The target was the thioredoxin domain of endoplasmic reticulum resident protein 44 from Bos taurus.

Target sequence: EIISLDTENIDDILNNADVALVNFYADWCRFSQMLHPIFEEASNVIKEEYPNANQVVFARVDCDQHSDIAQRYRISKYPTLKLFRNGMMMKREYRGQRSVKALADYIRQ

Starting nanobody, numbered sequentially along the chain: QVQLVESGGGLVQAGGSLRLSCAASGRISRIIAMGWFRQAPGKEREFVAVVRWSDGRADYAHSVKGRFTISRDNAKNTVYLQMNSLKPEDTAVYYCAVYADANDDVSERYWGQGTQVTVSS

Co-folded model of the target and the binder:
Amino acid sequence: EIISLDTENIDDILNNADVALVNFYADWCRFSQMLHPIFEEASNVIKEEYPNANQVVFARVDCDQHSDIAQRYRISKYPTLKLFRNGMMMKREYRGQRSVKALADYIRQ
Amino acid sequence: QVQLVESGGGLVQAGGSLRLSCAASGRISRIIAMGWFRQAPGKEREFVAVVRWSDGRADYAHSVKGRFTISRDNAKNTVYLQMNSLKPEDTAVYYCAVYADANDDVSERYWGQGTQVTVSS
Repeated sequence: EIISLDTENIDDILNNADVALVNFYADWCRFSQMLHPIFEEASNVIKEEYPNANQVVFARVDCDQHSDIAQRYRISKYPTLKLFRNGMMMKREYRGQRSVKALADYIRQ
Repeated sequence: QVQLVESGGGLVQAGGSLRLSCAASGRISRIIAMGWFRQAPGKEREFVAVVRWSDGRADYAHSVKGRFTISRDNAKNTVYLQMNSLKPEDTAVYYCAVYADANDDVSERYWGQGTQVTVSS
């Protein structure tokens, strides 16, 4: 299941997850729309392998609804996938293929 | 470099109307959408309206549906926001946004400097 982040829950969710992959998106963007089902399926695959609720989290941020969150993390391109480990955002965004296998392999690293 | 110039803001009585304009210029590859956000004092910036550049399909925040109309002029790279039946809660700085392709698999969003709209009761 994918968690929708807002200003009230984002810090708690990210700080309590061992790993979180966050999809910063804007729905008018075709590339964000194409990513949505792939991201969902990758979350389903990983949940079966890592069933602890806090172990791996797939999350999303609607950057039109939460433009201040987008500014906080300096997101200006859509979609942008960012990995968080123990609450710390990795400096490089995910730049691999946008496929279920590639996203799942990225998490298994 | 992309530049956005907003105009049309000002002071208006409740129930009145204003029309905002925003022209995009500079090195813009391909505009995908243009839209409007607003930020009232002490609140977070919120979505108001967006128009898709290719076909003119518009989407609106629930709070403005029926009162605001977004439109575009593709030839001038300009978006407009017609604001009717204005309420004091519409008071905010209104920001223009443009979304343009970055060629591969992302789009970028650029912001204008904002124009003040004040609706007095």

All structures and binding effects were predicted by a model, so experiments might show otherwise.

## Candidate 1

Tryptophan in place of both Glu108 and Arg109, in the binder's CDR3, was predicted to weaken binding greatly relative to the starting design. Glu108 had rested against target Lys77, while Arg109 had formed a salt bridge with target Asp64 and hydrogen bonds to Cys63, Ser76 and Tyr78. The candidate could not be placed reliably, plausibly because tryptophan could not reproduce this charged network.

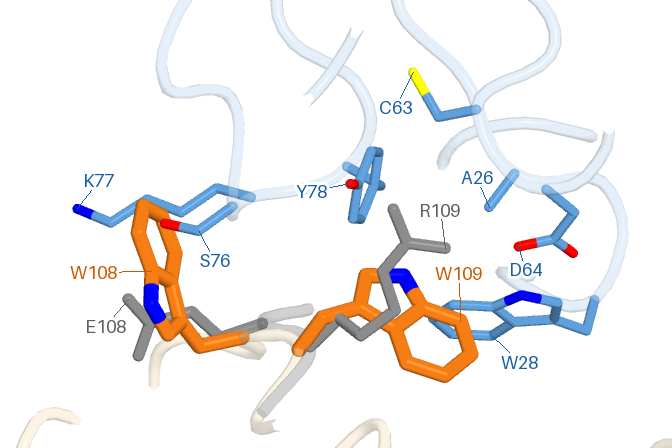
Tryptophan in place of Glu108 and Arg109, overlaid on the earlier pose, with old side chains gray, new ones orange and target residues, including Asp64, Lys77 and Tyr78, blue. Each close-up shows one of several predicted models, with close polar atoms joined by dashes; only those that persist from model to model count as bonds in the text.

## Candidate 2

Glutamate in place of Ile32, in CDR1, gave a much better predicted binder. Isoleucine had lain against target Trp28, whereas glutamate formed a salt bridge with target Arg30, suggesting a benefit from complementary charge. Binder Ala33 also gained contact with target Trp28, and binder Asp101 with target Phe31. This became the best design so far.

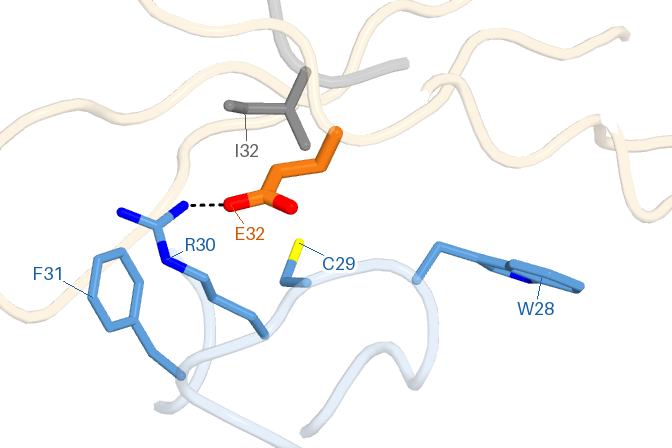
Glutamate in place of Ile32, with target Trp28, Arg30 and Phe31.

## Candidate 3

Methionine in place of Glu32, leucine in place of Asp101 and glycine in place of Asp104 were together predicted to be very harmful. No dependable binding geometry emerged. Glu32 and Asp101 had both paired with target Arg30, so losing their charges probably mattered more than losing Asp104, which only grazed target Phe31.

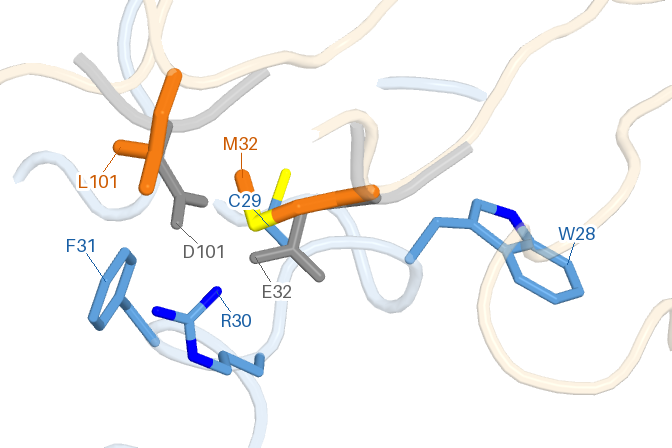
Methionine in place of Glu32 and leucine in place of Asp101, overlaid on the earlier pose near target Arg30 and Phe31.

## Candidate 4

With tyrosine in place of Val50 in CDR2 and aspartate in place of Glu108, the predicted effect was negative. Tyr50 kept contact with target Trp28 and reached Asp64, and Asp108 formed a salt bridge with target Lys77. These gains may have been outweighed as binder Phe47 left target Asp64 and binder Asp105 lost its salt bridge to target Arg98.

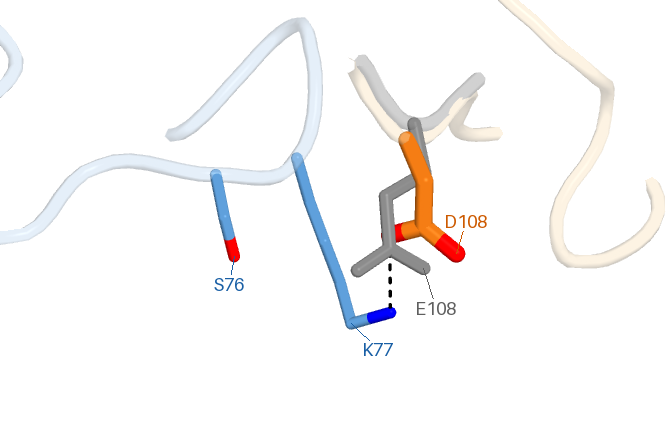
Aspartate in place of Glu108, with target Ser76 and Lys77.

## Candidate 5

Histidine in place of Arg109 was predicted to destabilize the complex severely, and the binder's placement became uncertain. Shorter and mostly uncharged, histidine probably could not pair with target Asp64 while also reaching Tyr78 and the Cys63 backbone. This single change isolated the arginine's importance.

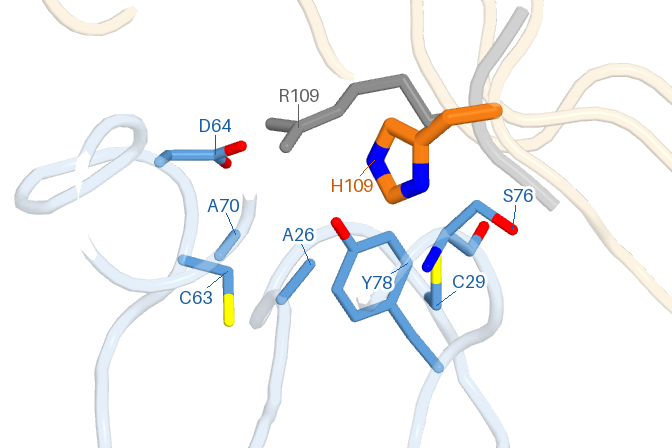
Histidine in place of Arg109, overlaid on the earlier pose near target Cys63, Asp64 and Tyr78.

## Candidate 6

Tyrosine in place of Val50 and glycine in place of Asp105 made a poorer predicted binder. Tyr50 touched target Trp28, as valine had. Gly105 kept the backbone hydrogen bond to target Arg98 but had no side chain for the former packing and salt bridge. That loss, the bulkier tyrosine or both could have been responsible.

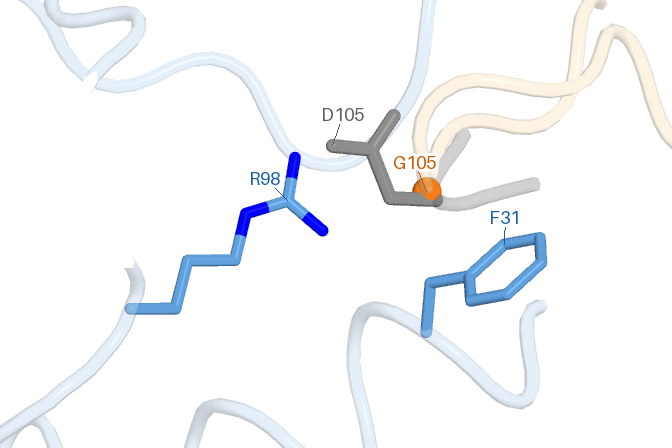
Glycine in place of Asp105, with target Phe31 and Arg98.

## Candidate 7

Tyrosine in place of both Arg30 and Glu32, in the binder's CDR1, was predicted to weaken binding sharply. Binder Arg30 had sat close to the target's own Arg30, so replacing it could have eased repulsion. However, the glutamate that paired with that target arginine was removed too, and no reliable arrangement of the complex was found.

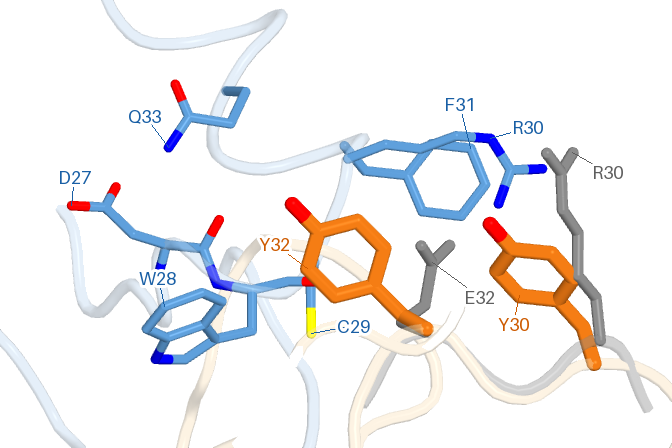
Tyrosine in place of binder Arg30 and Glu32, overlaid on the earlier pose near target Trp28 and Arg30.

## Candidate 8

Tryptophan in place of Asn103, in CDR3, was predicted to be harmful. Asparagine had just brushed target Phe31, and tryptophan found no lasting partner. Binder Asp105 shifted its packing from target Arg98 to Phe31 and lost its salt bridge, suggesting that the large ring disturbed the loop.

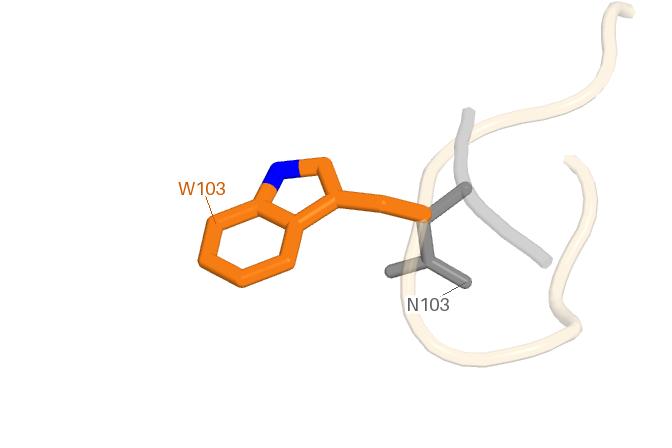
Tryptophan in place of binder Asn103.

## Candidate 9

For arginine in place of Ala33 and serine in place of Arg57, the predicted effect was strongly negative. Arg33 hardly reached target Trp28, against which alanine had fitted, and position 57 in CDR2 lost its faint contact with that ring. Binder Glu32 also parted from target Arg30, and binder Phe37 from target Asp64. Arginine may have been too large for position 33.

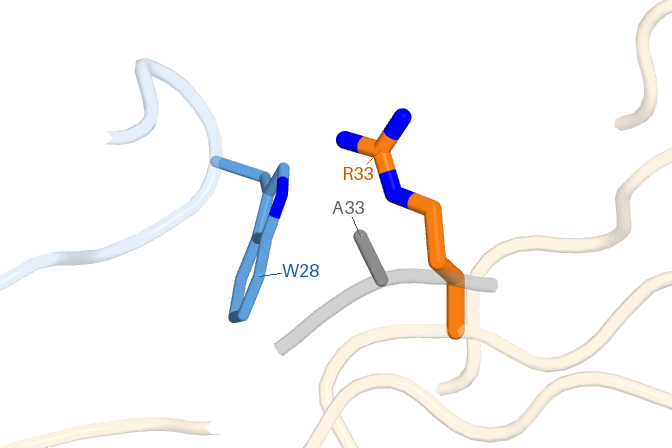
Arginine in place of Ala33, with target Trp28.

## Candidate 10

Serine in place of Tyr99, glutamate in place of Asp101 and tryptophan in place of Asp105, all in CDR3, were predicted to strengthen binding. Ser99 gave up the tyrosine's contacts with target Ala26, Asp64 and Tyr78, while Glu101 preserved those with target Arg30 and Phe31. Trp105 lay against target Arg98, keeping the backbone hydrogen bond without the salt bridge.

Binder Glu32 lost its pairing with target Arg30, but framework Arg45 rearranged its bond to target Ser67, gained a backbone hydrogen bond with Asp68 and met Gln71. A better seated framework may have outweighed the losses. All three changes were carried forward.

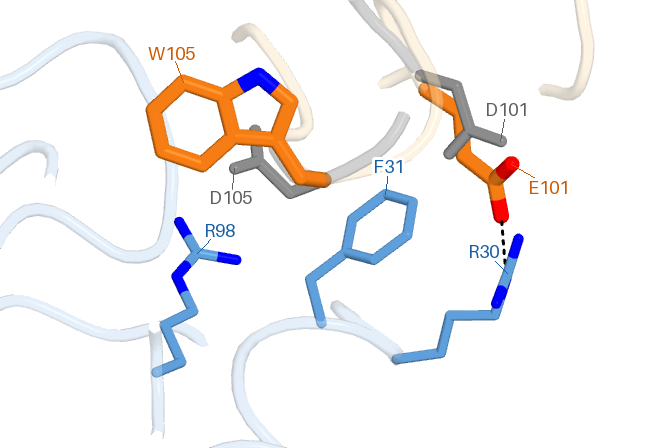
Tryptophan in place of Asp105 and glutamate in place of Asp101, with target Arg30, Phe31 and Arg98.

## Candidate 11

Tyrosine in place of Val106 and asparagine in place of Glu108 produced a far poorer predicted binder. Position 106 moved its contact from target Tyr78 to Lys77, while Asn108 only skimmed target Ser76 and Lys77. The aromatic ring may have fitted badly, or asparagine may have been too short to lie along the lysine.

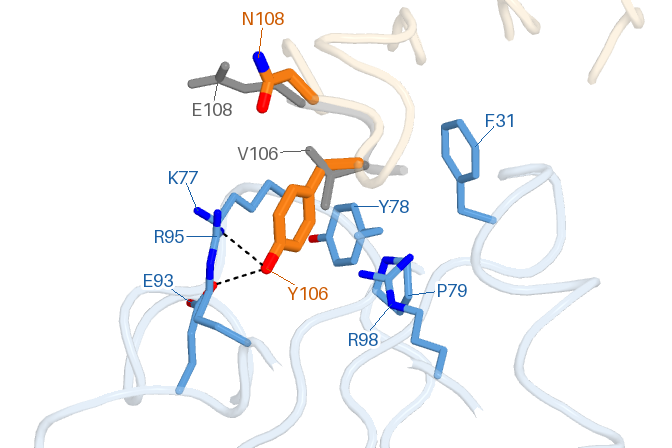
Tyrosine in place of Val106 and asparagine in place of Glu108, with target Lys77 and Tyr78.

## Candidate 12

Tyrosine in place of Ser99 and aspartate in place of Trp105, both reversions, were predicted to destabilize the complex. Tyr99 recovered its hydrogen bond to target Asp64, but Asp105 met target Arg98 without a salt bridge, and binder Arg45 lost target Asp68 and Gln71. This linked the framework contacts to Ser99 and Trp105 as a pair, without separating their roles.

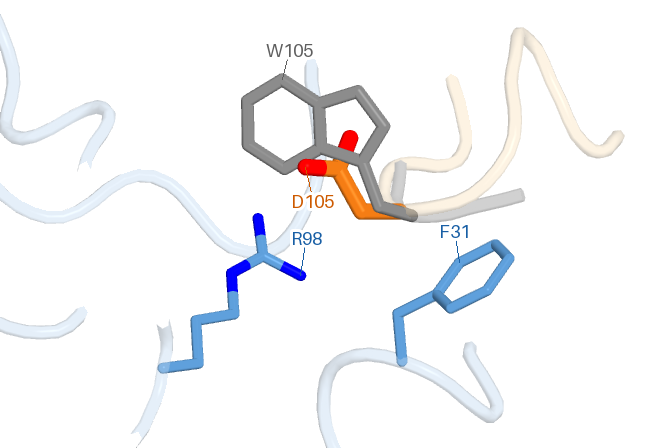
Aspartate in place of Trp105, with target Phe31 and Arg98.

## Candidate 13

Methionine in place of Val106 and glutamine in place of Glu108 were predicted to be harmless but offered no clear gain, and were not kept. Met106 traded target Tyr78 for Lys77. Gln108 stayed against that lysine and added hydrogen bonds to target Ser76. Alongside candidates 4 and 11, this suggested that length mattered more than charge at position 108.

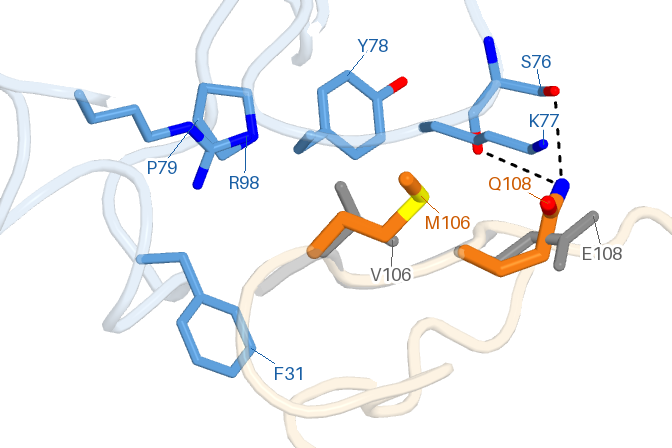
Methionine in place of Val106 and glutamine in place of Glu108, with target Ser76, Lys77 and Tyr78.

## Candidate 14

Isoleucine in place of Glu32 and serine in place of Asn103 had a large negative predicted effect. Glu32 had by then settled against target Trp28 and Cys29, which isoleucine scarcely reached, while position 103 remained marginal. Hydrogen bonds from binder Arg45 to target Asp68 and from binder Asp59 to target Gln65 also disappeared. Given candidate 2, position 32 was the likelier cause, even with no salt bridge to lose.

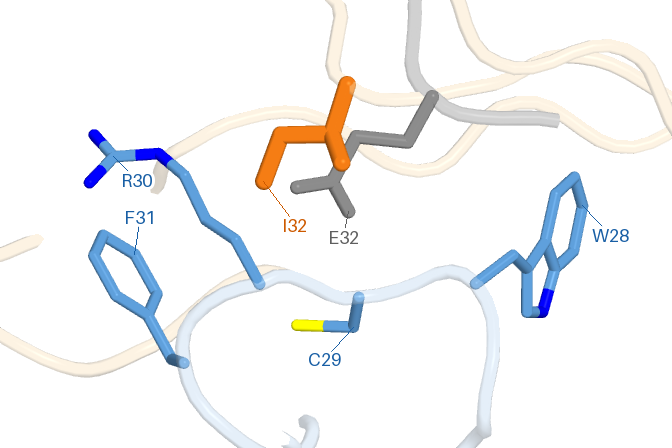
Isoleucine in place of Glu32, with target Trp28, Cys29 and Arg30.

## Candidate 15

Glycine in place of Asp104 and valine in place of Ser107 were predicted to stabilize the complex. Val107 retained the backbone hydrogen bond with target Tyr78 and added packing against Trp28, Cys29 and Phe31, a nonpolar patch suited to its methyl groups. Gly104 bonded through its backbone to target Arg98, perhaps aided by its flexibility.

Binder Glu32 regained its salt bridge with target Arg30, and binder Trp105 shifted its packing to target Phe31, although contacts with target Gln65 were lost. Both changes entered the best design so far.

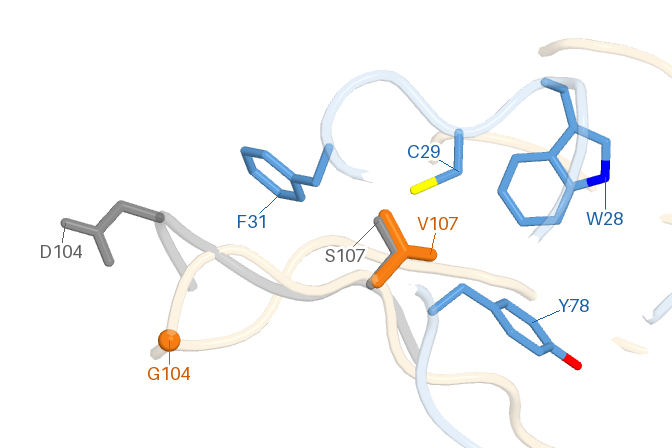
Valine in place of Ser107 and glycine in place of Asp104, with target Trp28, Cys29, Phe31 and Tyr78.

## Candidate 16

Aspartate in place of Ser54 in CDR2 and proline in place of Asn103 were predicted to be helpful, and both were kept. Neither position consistently touched the target before or after, so contacts did not explain the gain. Proline may have restrained CDR3 in a suitable shape.

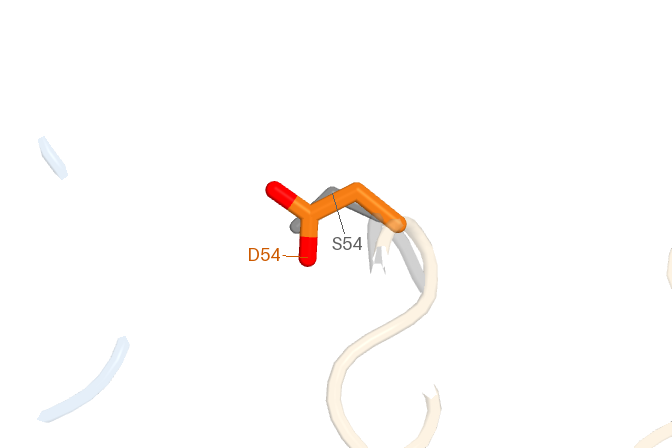
Aspartate in place of binder Ser54.

## Candidate 17

Valine in place of Ala33 and glycine in place of Glu108 yielded a much poorer predicted binder, whose position on the target was unresolved. Valine may have crowded target Trp28, where alanine had fitted, while glycine removed the side chain that had lain along target Lys77.

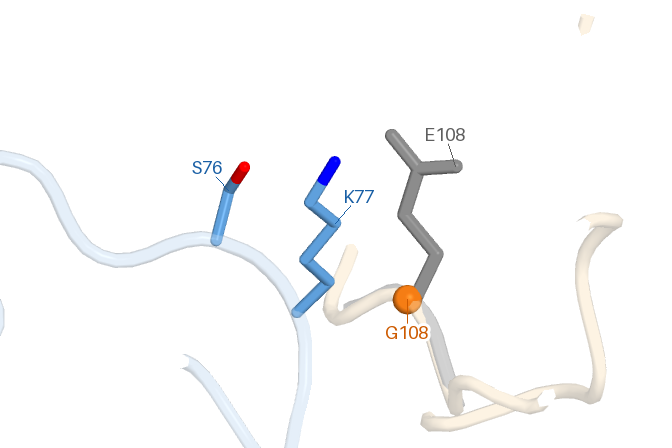
Glycine in place of Glu108, with target Ser76 and Lys77.

## The resulting design

Candidate 16 was best overall and a far better predicted binder than the starting nanobody. Its accumulated changes were Glu32, Asp54, Ser99, Glu101, Pro103, Gly104, Trp105 and Val107, and its interface was modelled with confidence.

Final sequence: QVQLVESGGGLVQAGGSLRLSCAASGRISRIEAMGWFRQAPGKEREFVAVVRWDDGRADYAHSVKGRFTISRDNAKNTVYLQMNSLKPEDTAVYYCAVSAEAPGWVVERYWGQGTQVTVSS

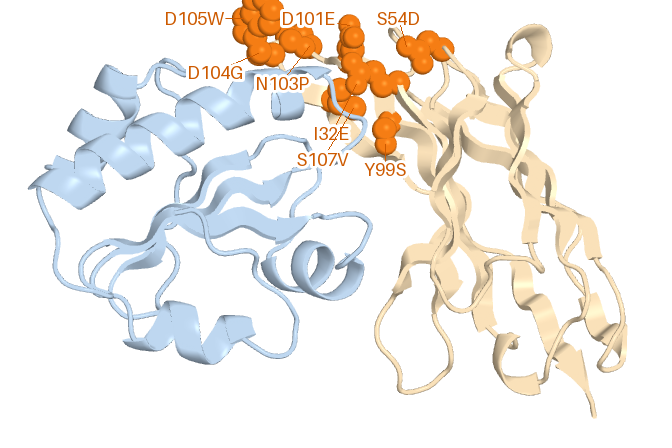
The final complex, with the target pale blue, the binder pale orange and side chains differing from the start as orange spheres.

The predictions favored a binder anchored through CDR3, with Arg109 paired to target Asp64 and the backbones of positions 107 and 109 bonded to target Tyr78 and Ser76, respectively. The target's patch of Trp28, Cys29 and Phe31 suited nonpolar partners: small Ala33, compact Val107 and aromatic Trp105. Near target Arg30, acidic side chains were preferred, with binder Glu101 supplying the final salt bridge and Glu32 bonding to that arginine's backbone. Binder position 108 accommodated a long polar side chain, glutamate or glutamine, along target Lys77. Framework Phe37, Glu44, Arg45 and Phe47 completed the interface around target Asp64, Ser67, Asp68 and Gln71.

The predictions disfavored replacing binder Arg109 or putting tryptophan at 103. Mostly on the evidence of combined changes, they also argued against losing glutamate at 32, enlarging Ala33, shortening the side chain at 108 and placing tyrosine at 50 or 106.